Researcher: This site mixes hydrophobic strands with charged side chains, so a binder must cover greasy surface without burying polar groups unpaired. The target is the translesion error-prone DNA polymerase V autoproteolytic subunit from Bacteroidota.

Its sequence: MEALKLSELNMTLPFFDINTGIPSPAPDEIAEIDLSRTLHPNPGASFIIRVKGDSMSAANIPDGCLAVVDRALKPSTGDIIAGVLDGEFTIKRLVKAGRHWVLHPENPFYKPFVIAEDTEFQVWGVVTAVIVDIRK

The starting 77-residue minibinder: GNPDDINVEEFRVVRAVPYESPKVRYVDLYLEDGNGDRYMIRIYFKKPIEDIEKEAIKIFEELKEEIADMIRREFRQ

Modelled complex:
Amino acid sequence: MEALKLSELNMTLPFFDINTGIPSPAPDEIAEIDLSRTLHPNPGASFIIRVKGDSMSAANIPDGCLAVVDRALKPSTGDIIAGVLDGEFTIKRLVKAGRHWVLHPENPFYKPFVIAEDTEFQVWGVVTAVIVDIRK
Amino acid sequence: GNPDDINVEEFRVVRAVPYESPKVRYVDLYLEDGNGDRYMIRIYFKKPIEDIEKEAIKIFEELKEEIADMIRREFRQ
């Protein structure tokens, strides 16, 4: 039996300007940058977001990088996902631990978050690529 | 150097580092543009692929212009 929280979570996310440069409700950016056609077989459902914070830095997903997020993929344990936790946009590794889903940070200075039955959590999409500006 | 937004012939992969385990598969492509600026794209693969490094490089070559445009828009403003 899959975790009821993920299958029952509202997968309809409002399109907000979560960060400067986050796409508006119209998916115009998908039409211009369709990386998911090549990186994943689900074209037309991918978005680009800017990662804020360092909770995933040990997985080489640093602050300020770009993540390509496929909203048509069903999340699985081990996936890096973009989601909304208590109204806040977050990027974490989704891990199933027994009967519970856990949002696992990839930085030892952060603690895992166990998704309880009363937690407002919604998977927005699965991260399929990351782009990092290394600089000279 | 301008027109700088379409010089895709100078945007190239300089190093590819594959990683594979039973649960996680990705390739890190280290990129350099004609100005010497450096980037990395990590591409995750959900299914096993016989030559994951070659597939990642193929993906970059097919999407080179789109990747360059995204980098300029999001990192160079």
């Amino acid at each position: 039996m899959e975790a009821l929280k993920l299958s029952e979570l509202n997968m309809t996310l409002p399109f907000f300007d979560i960060n400067t440069g986050i796409p508006s409700p119209a998916p115009d950016e998908i039409a211009e940058i369709d990386l998911s056609r090549t990186l994943h077989p689900n074209p037309g459902a991918s978005f680009i977001i800017r990662v804020k914070g360092d909770s995933m830095s040990a997985a080489n997903i640093p602050d300020g990088c770009l993540a390509v997020v496929d909203r048509a993929l069903k999340p699985s344990t081990g996936d890096i996902i973009a989601g909304v936790l208590d109204g806040e946009f977050t990027i974490k590794r989704l891990v199933k631990a027994g009967r519970h889903w856990v949002l696992h940070p990839e930085n030892p200075f952060y603690k895992p978050f166990v998704i309880a039955e009363d937690t407002e959590f919604q998977v927005w999409g699965v991260v399929t690529a990351v782009i990092v500006d290394i600089r000279k | 150097g301008n027109p700088d937004d379409i010089n895709v012939e100078e945007f190239r992969v300089v190093r590819a580092v594959p990683y594979e385990s039973p649960k996680v598969r990705y390739v890190d492509l280290y990129l350099e543009d004609g100005n010497g600026d450096r980037y990395m794209i990590r591409i995750y693969f959900k299914k096993p692929i016989e030559d994951i490094e070659k597939e990642a490089i193929k993906i970059f070559e097919e999407l080179k212009e789109e990747i360059a445009d995204m980098i300029r828009r999001e990192f160079r403003q």

Modeller: All structures and outcomes here are computed, with no experiment behind them. I label target residues as such; the rest are the binder's.

Researcher: Does V24E with M40R and K46R improve binding?

Modeller: No, predicted binding is far worse. In the starting design, strand residue V24 grazes target R93, M40 on strand 3 pairs backbones with target V132 and lies against target V132 and I134, and loop residue K46 salt-bridges target D79. The mutant has no reliable pose, and these contacts don't explain why.

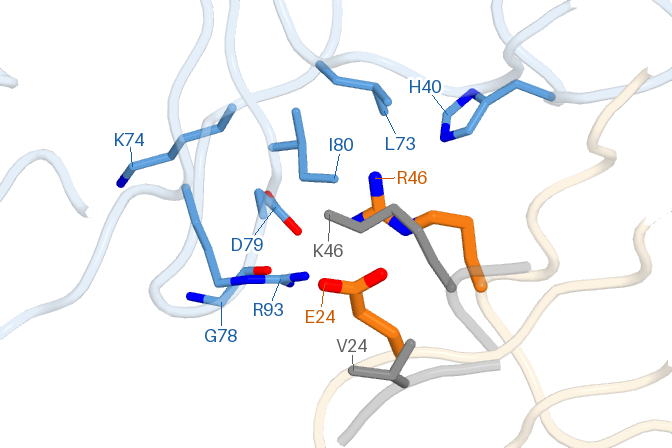
K46R and V24E overlaid on the earlier pose near target D79 and R93, with old side chains gray, new ones orange and target residues blue. Here and below, any dashes link polar atoms that lie close in one sampled model; the text follows the consensus of the predictions, so the two can differ.

Researcher: Say we engineer R73F and E74R into the helix. Gain, loss, or no real change?

Modeller: A predicted loss. Position 73 only skims the target either way. R74 trades a salt bridge with target R50 for one with target D133, while F75 leaves target L66 and I131. Repulsion from target R50 may disturb that packing.

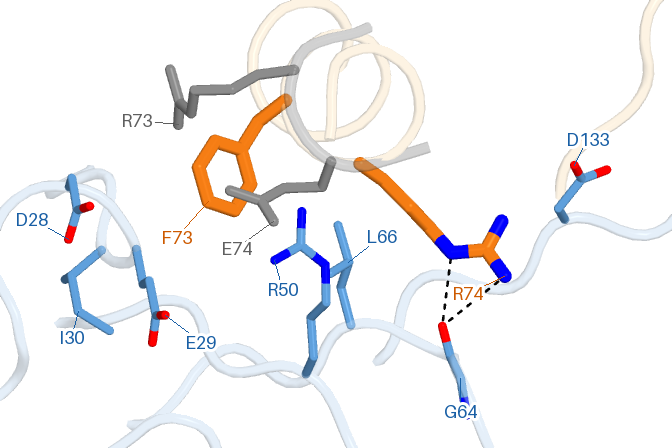
E74R and R73F with target I30, R50, L66 and D133.

Researcher: Explain what I41Y with M70Y does.

Modeller: It severely impairs predicted binding, leaving no credible pose. I41 rests on target I131, and helix residue M70 nestles among target I33, I48, L66 and I131. Rigid, polar-tipped rings may not fit this hydrophobic patch.

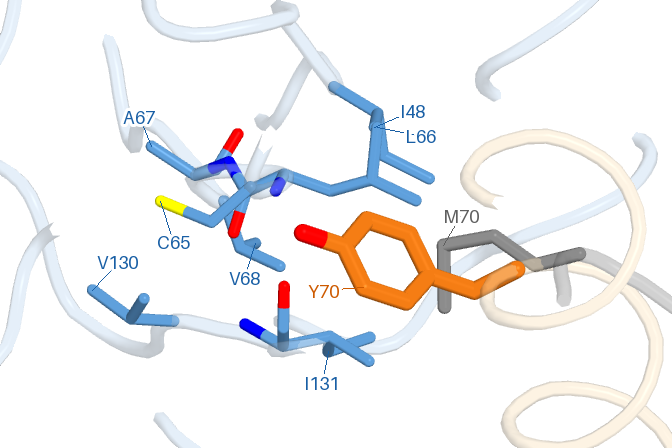
M70Y overlaid on the earlier pose, among target I48, L66 and I131.

Researcher: Would G36W with M40V be expected to raise or lower binding?

Modeller: Lower it sharply, most likely. On strand 3, G36 has no stable contact, while M40 covers target V132 and I134. Valine may be too short or tryptophan too bulky, but no dependable pose emerges to settle it.

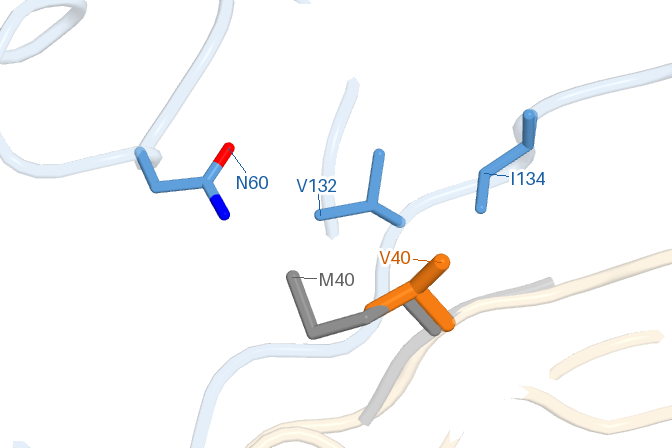
M40V overlaid on the earlier pose, beside target N60, V132 and I134.

Researcher: Assess whether K46R with M70I damages binding.

Modeller: It doesn't; predicted binding improves, and this becomes the current lead. R46 keeps the bridge to target D79, touches target L73, and hydrogen-bonds to target S76 and the target K74 backbone. I70 retains only target I33 and I48. Arginine's broad array of hydrogen-bond donors plausibly helps, though neither substitution is isolated.

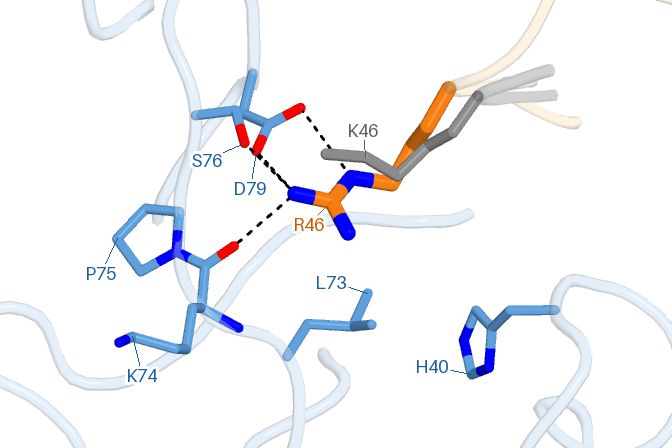
K46R with target L73, K74, S76 and D79.

Researcher: True or false: against the current lead, R38K, Y39D and I59Y change binding very little.

Modeller: False; modelled binding deteriorates badly, with no trustworthy pose. R38 pairs backbones with target I134 and R135, Y39 leans on target D133, and helix residue I59 meets target T38 and L39. Aspartate could repel target D133, or Y59 could crowd the helix contact.

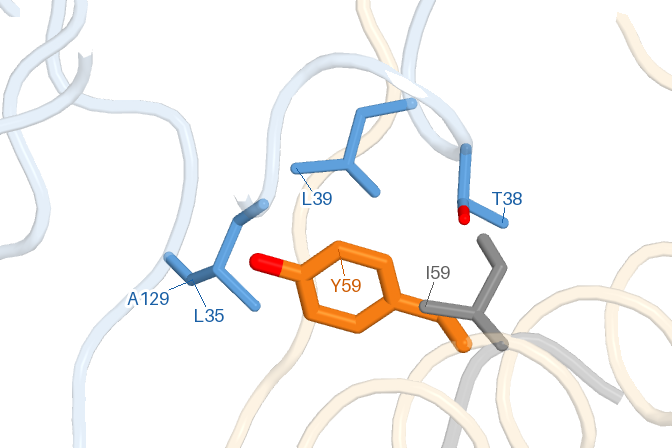
I59Y overlaid on the earlier pose, near target L35, T38 and L39.

Researcher: Does I41V with Y44F and E74K improve binding?

Modeller: No, it is predicted to be much worse, and the pose shifts. The shorter V41 loses target A129, and K74 loses the salt bridge to target R50. On strand 3, F44 adds packing against target V127 and A129, apparently without compensating.

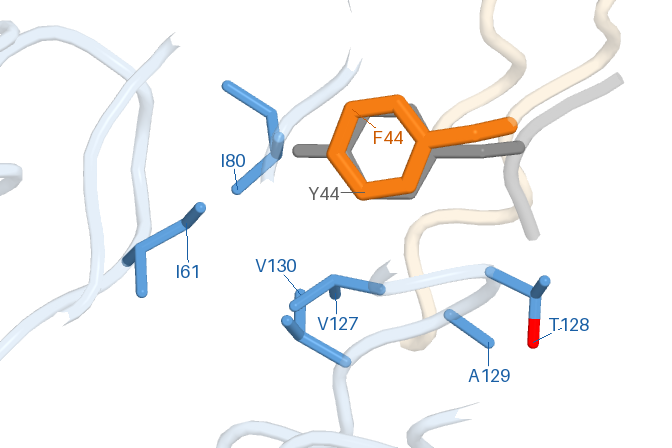
Y44F with target I80, V127, T128 and A129.

Researcher: Say we introduce R46Y and E74N. Gain, loss, or no real change?

Modeller: No real change is predicted. The salt bridges to target D79 and R50 go, but Y46 lies against target D79 and V126 and hydrogen-bonds to the target V127 backbone. N74 keeps its backbone bond to target R50. Neither bridge seems indispensable, and the current lead stays.

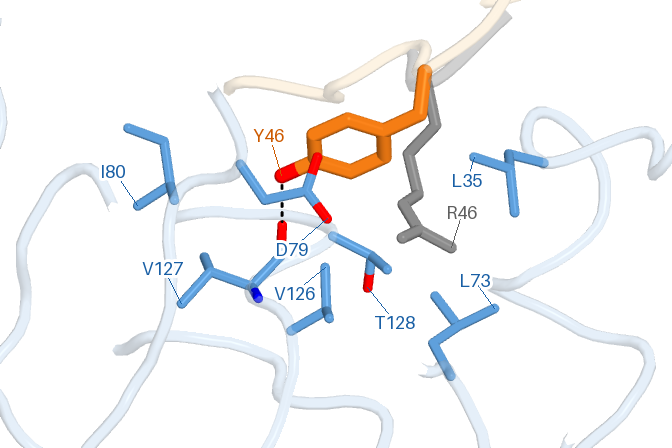
R46Y with target D79, V126 and V127.

Researcher: Explain what R38Y, Y44Q and I71L do together.

Modeller: They greatly impair computed binding. Y38 loses the backbone bond to target R135, Q44 gives up target I80, and helix residue L71 only brushes target I131. Thinner hydrophobic cover and shorter strand pairing could both contribute.

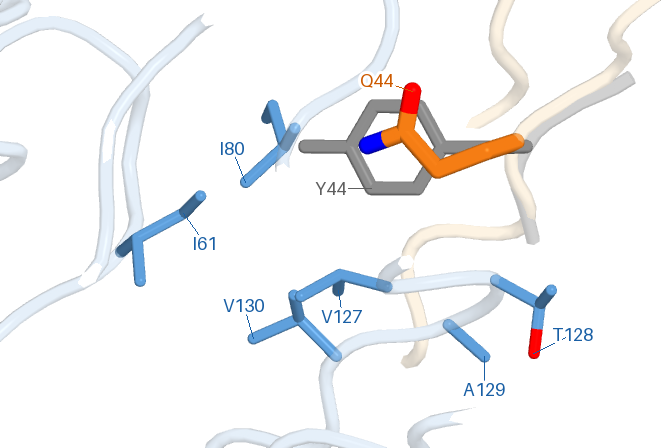
Y44Q with target I80 and T128.

Researcher: Should D37E, Y39S and E74G raise or lower binding?

Modeller: Neither; predicted binding holds. Packing by D37 on target R135, Y39 on target D133 and E74 on target L66 disappears, as does the bridge to target R50. G74 still bonds to that arginine through its backbone, and I70 gains target I131. These side chains look dispensable here, but nothing carries forward.

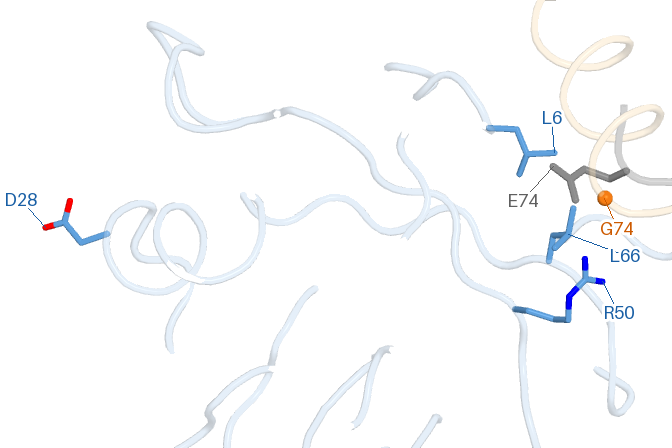
E74G with target R50 and L66.

Researcher: Assess whether R38L with E74Q damages binding.

Modeller: It doesn't; modelled binding is stable, and the current lead stands. L38 preserves backbone pairing with target I134 and R135, which needs no charge. Q74 replaces the salt bridge to target R50 with a hydrogen bond, seemingly an adequate exchange.

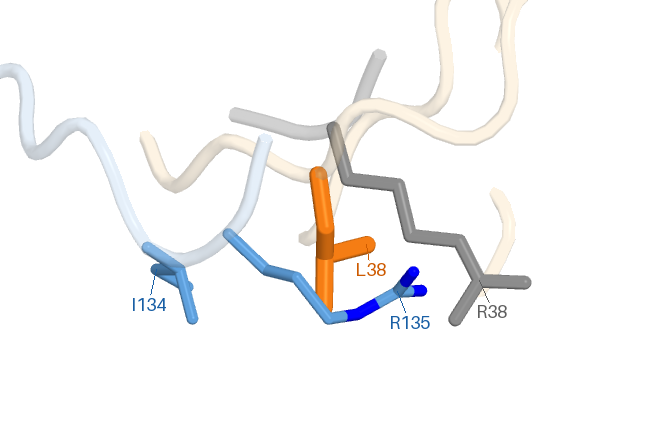
R38L with target I134 and R135.

Researcher: True or false: R42Y with I43L changes binding very little.

Modeller: False; predicted binding falls steeply, and placement becomes uncertain. On strand 3, R42 pairs with target V130, touches target N60 and hydrogen-bonds to the target A59 backbone, whereas I43 hardly reaches the target. Losing arginine's long polar reach is a plausible cause.

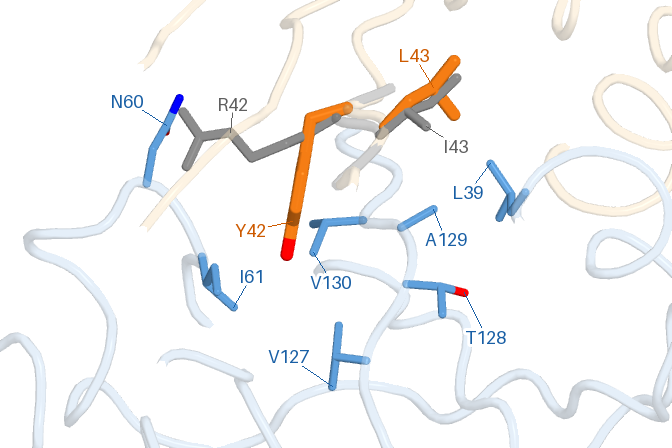
R42Y and I43L overlaid on the earlier pose, near target N60, A129 and V130.

Researcher: Does E66Q with F75N and R76M improve binding?

Modeller: No, predicted binding worsens. Along the helix, Q66 loses a salt bridge to target R37, and polar N75 abandons target L66, I131 and D133. M76 takes over that patch and removes a positive charge near target R135, but apparently that is not enough.

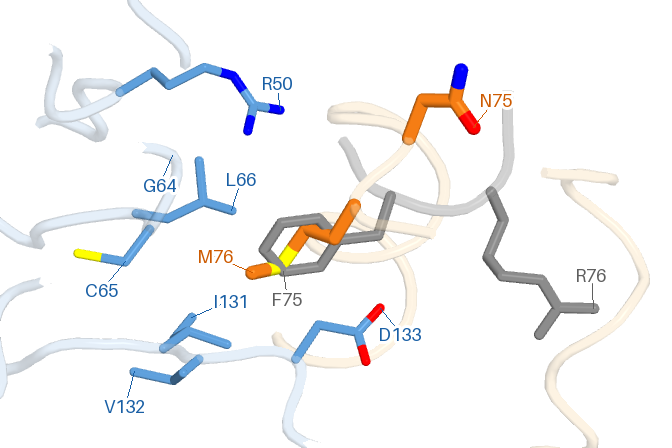
F75N and R76M with target L66, I131 and D133.

Researcher: Say we make Y39N and R46E. Gain, loss, or no real change?

Modeller: A large predicted loss, without a reliable pose. The ring against target D133 goes, although serine is tolerated there. I suspect E46 more, since it puts an acid where arginine pairs with target D79.

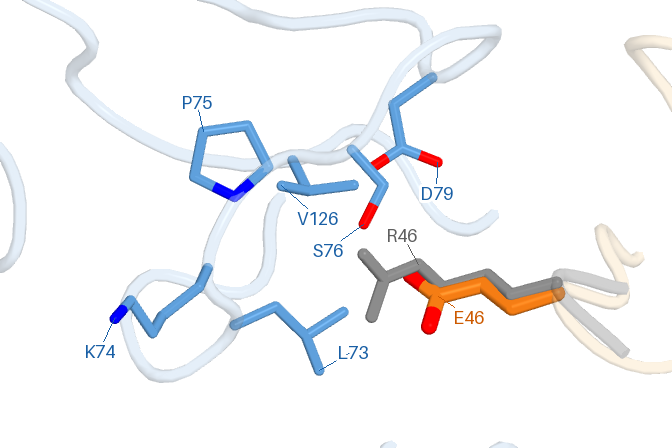
R46E overlaid on the earlier pose, near target K74, S76 and D79.

Researcher: Explain what K23T, I41W and E55T do.

Modeller: They strongly impair modelled binding, and no convincing pose remains. Loop residue K23 only grazes target G78, and helix residue E55 lacks a steady partner. I41 sits against target A129 and I131, where tryptophan, like tyrosine, may be too large.

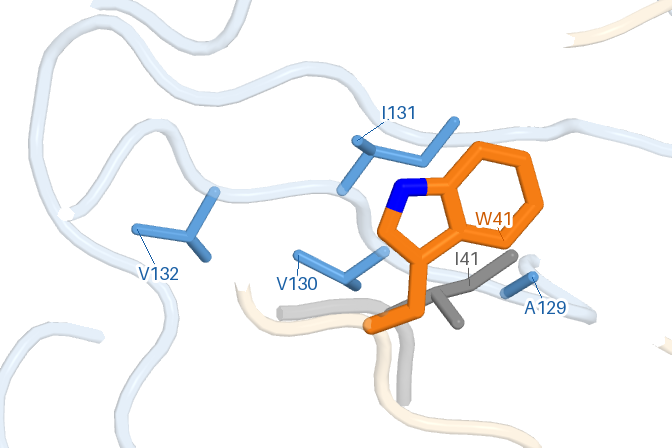
I41W overlaid on the earlier pose, beside target A129 and I131.

Researcher: Relative to the current lead, would R46P with F75R raise or lower binding?

Modeller: The prediction is much lower, with a shifted pose. P46 touches target I80 and T128 but cannot supply arginine's hydrogen bonds or its bridge to target D79. R75 leaves target L66 and I131 and lies near target R135, probably exchanging hydrophobic packing for repulsion.

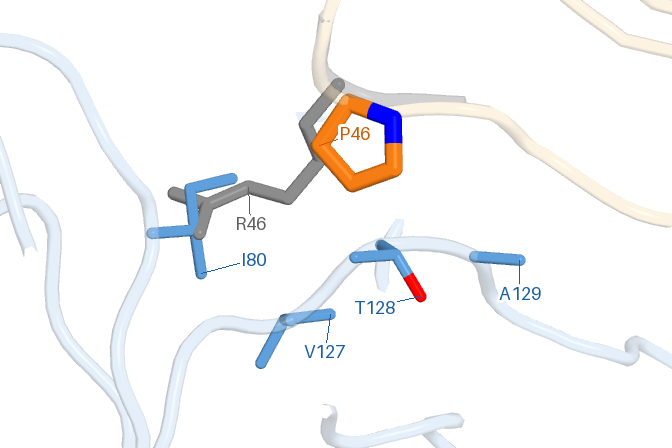
R46P near target I80 and T128, with the old binder overlaid on the new pose.

Researcher: Assess whether V24E, M40R and I41L damage binding.

Modeller: They don't; predicted binding improves greatly, making this the current lead. E24 turns simple packing against target R93 into a salt bridge. R40 keeps its pairing and packing with target V132 and reaches target N60, hydrogen-bonding to its backbone. L41 retains target I131 but loses target A129.

V24E and M40R also appear in the first mutant, which lacks only I41L and M70I relative to this one. Their value therefore seems to depend on the hydrophobic residues at 41 and 70, though the contacts don't show how.

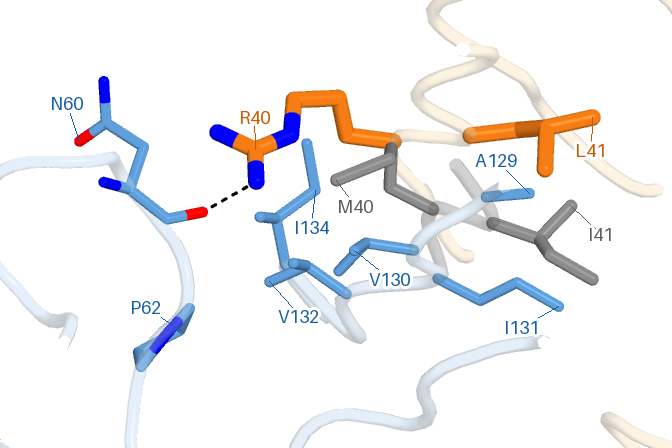
M40R and I41L with target N60, I131 and V132.

Researcher: True or false: Y39E, R42Q and E74K change binding very little.

Modeller: False; computed binding deteriorates greatly, in a different pose. E39 sits near the like charge of target D133, Q42 pairs with target V132 instead of target V130 and loses target A59, and K74 forfeits bridges to target R37 and R50. Mismatched charges may help displace the strand.

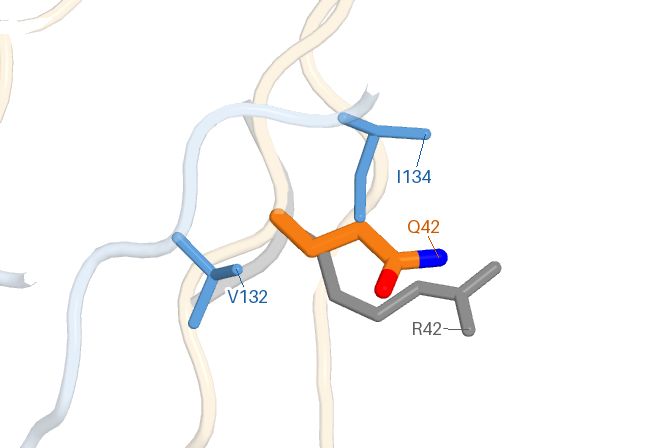
R42Q near target V132 and I134, with the old binder overlaid on the new pose.

Researcher: Does R40Q with L63R and E74R improve binding?

Modeller: No, predicted binding is far worse. Q40 keeps only its backbone pairing with target V132, helix residue R63 loses leucine's contact with target H40, and R74 cannot bridge to target R37 and R50. Any of these losses could matter.

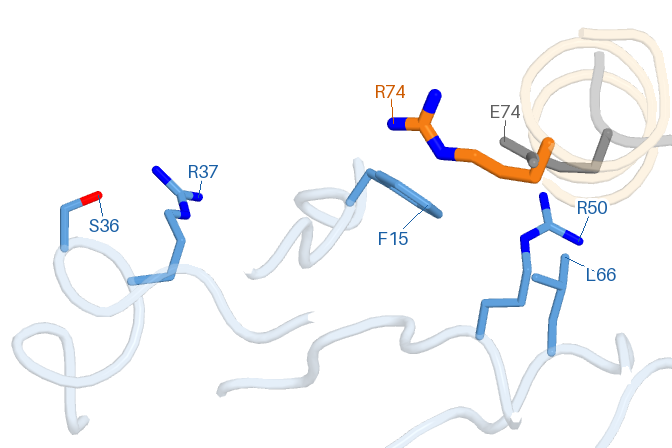
E74R with target R37, R50 and L66.

Researcher: Which design comes out best?

Modeller: The one carrying V24E, M40R, I41L, K46R and M70I, predicted to bind far better than the start, with a confidently modelled interface.

Its sequence: GNPDDINVEEFRVVRAVPYESPKERYVDLYLEDGNGDRYRLRIYFRKPIEDIEKEAIKIFEELKEEIADIIRREFRQ

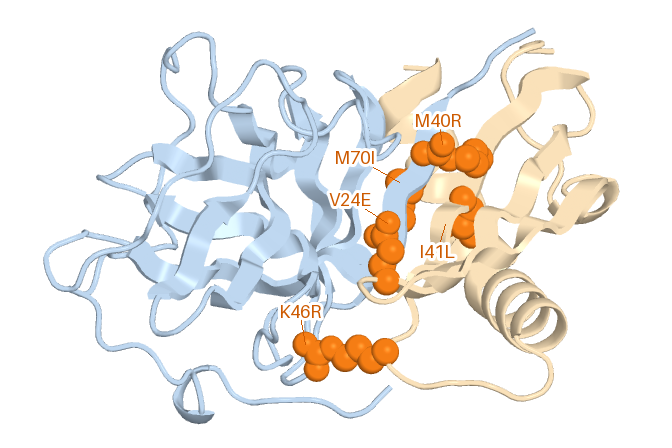
The whole final complex, target pale blue and binder pale orange, with side chains that differ from the start as orange spheres.

Researcher: What does this target want from a binder?

Modeller: The predictions favor a strand whose positions 38, 40, 42 and 44 pair backbones with the target stretch from T128 to R135. Around it they favor medium aliphatic side chains at 41, 70 and 71 against target I131 and I48, and aromatic rings at 44 and 75 over target I80 and L66. At the polar rim, they favor glutamate at 24 for target R93, arginines at 40 and 42 for the backbone of target N60 and A59, and arginine at 46 for target D79, with tyrosine tolerated there.

Position 38 accepts leucine, 39 accepts serine, and 74 accepts several neutral residues. Because substitutions come in groups, individual preferences are inferences, but the predictions disfavor large rings at 41 or 70, acids at 39 or 46, proline at 46, polar residues at 75, and positive charge at 74 beside target R50.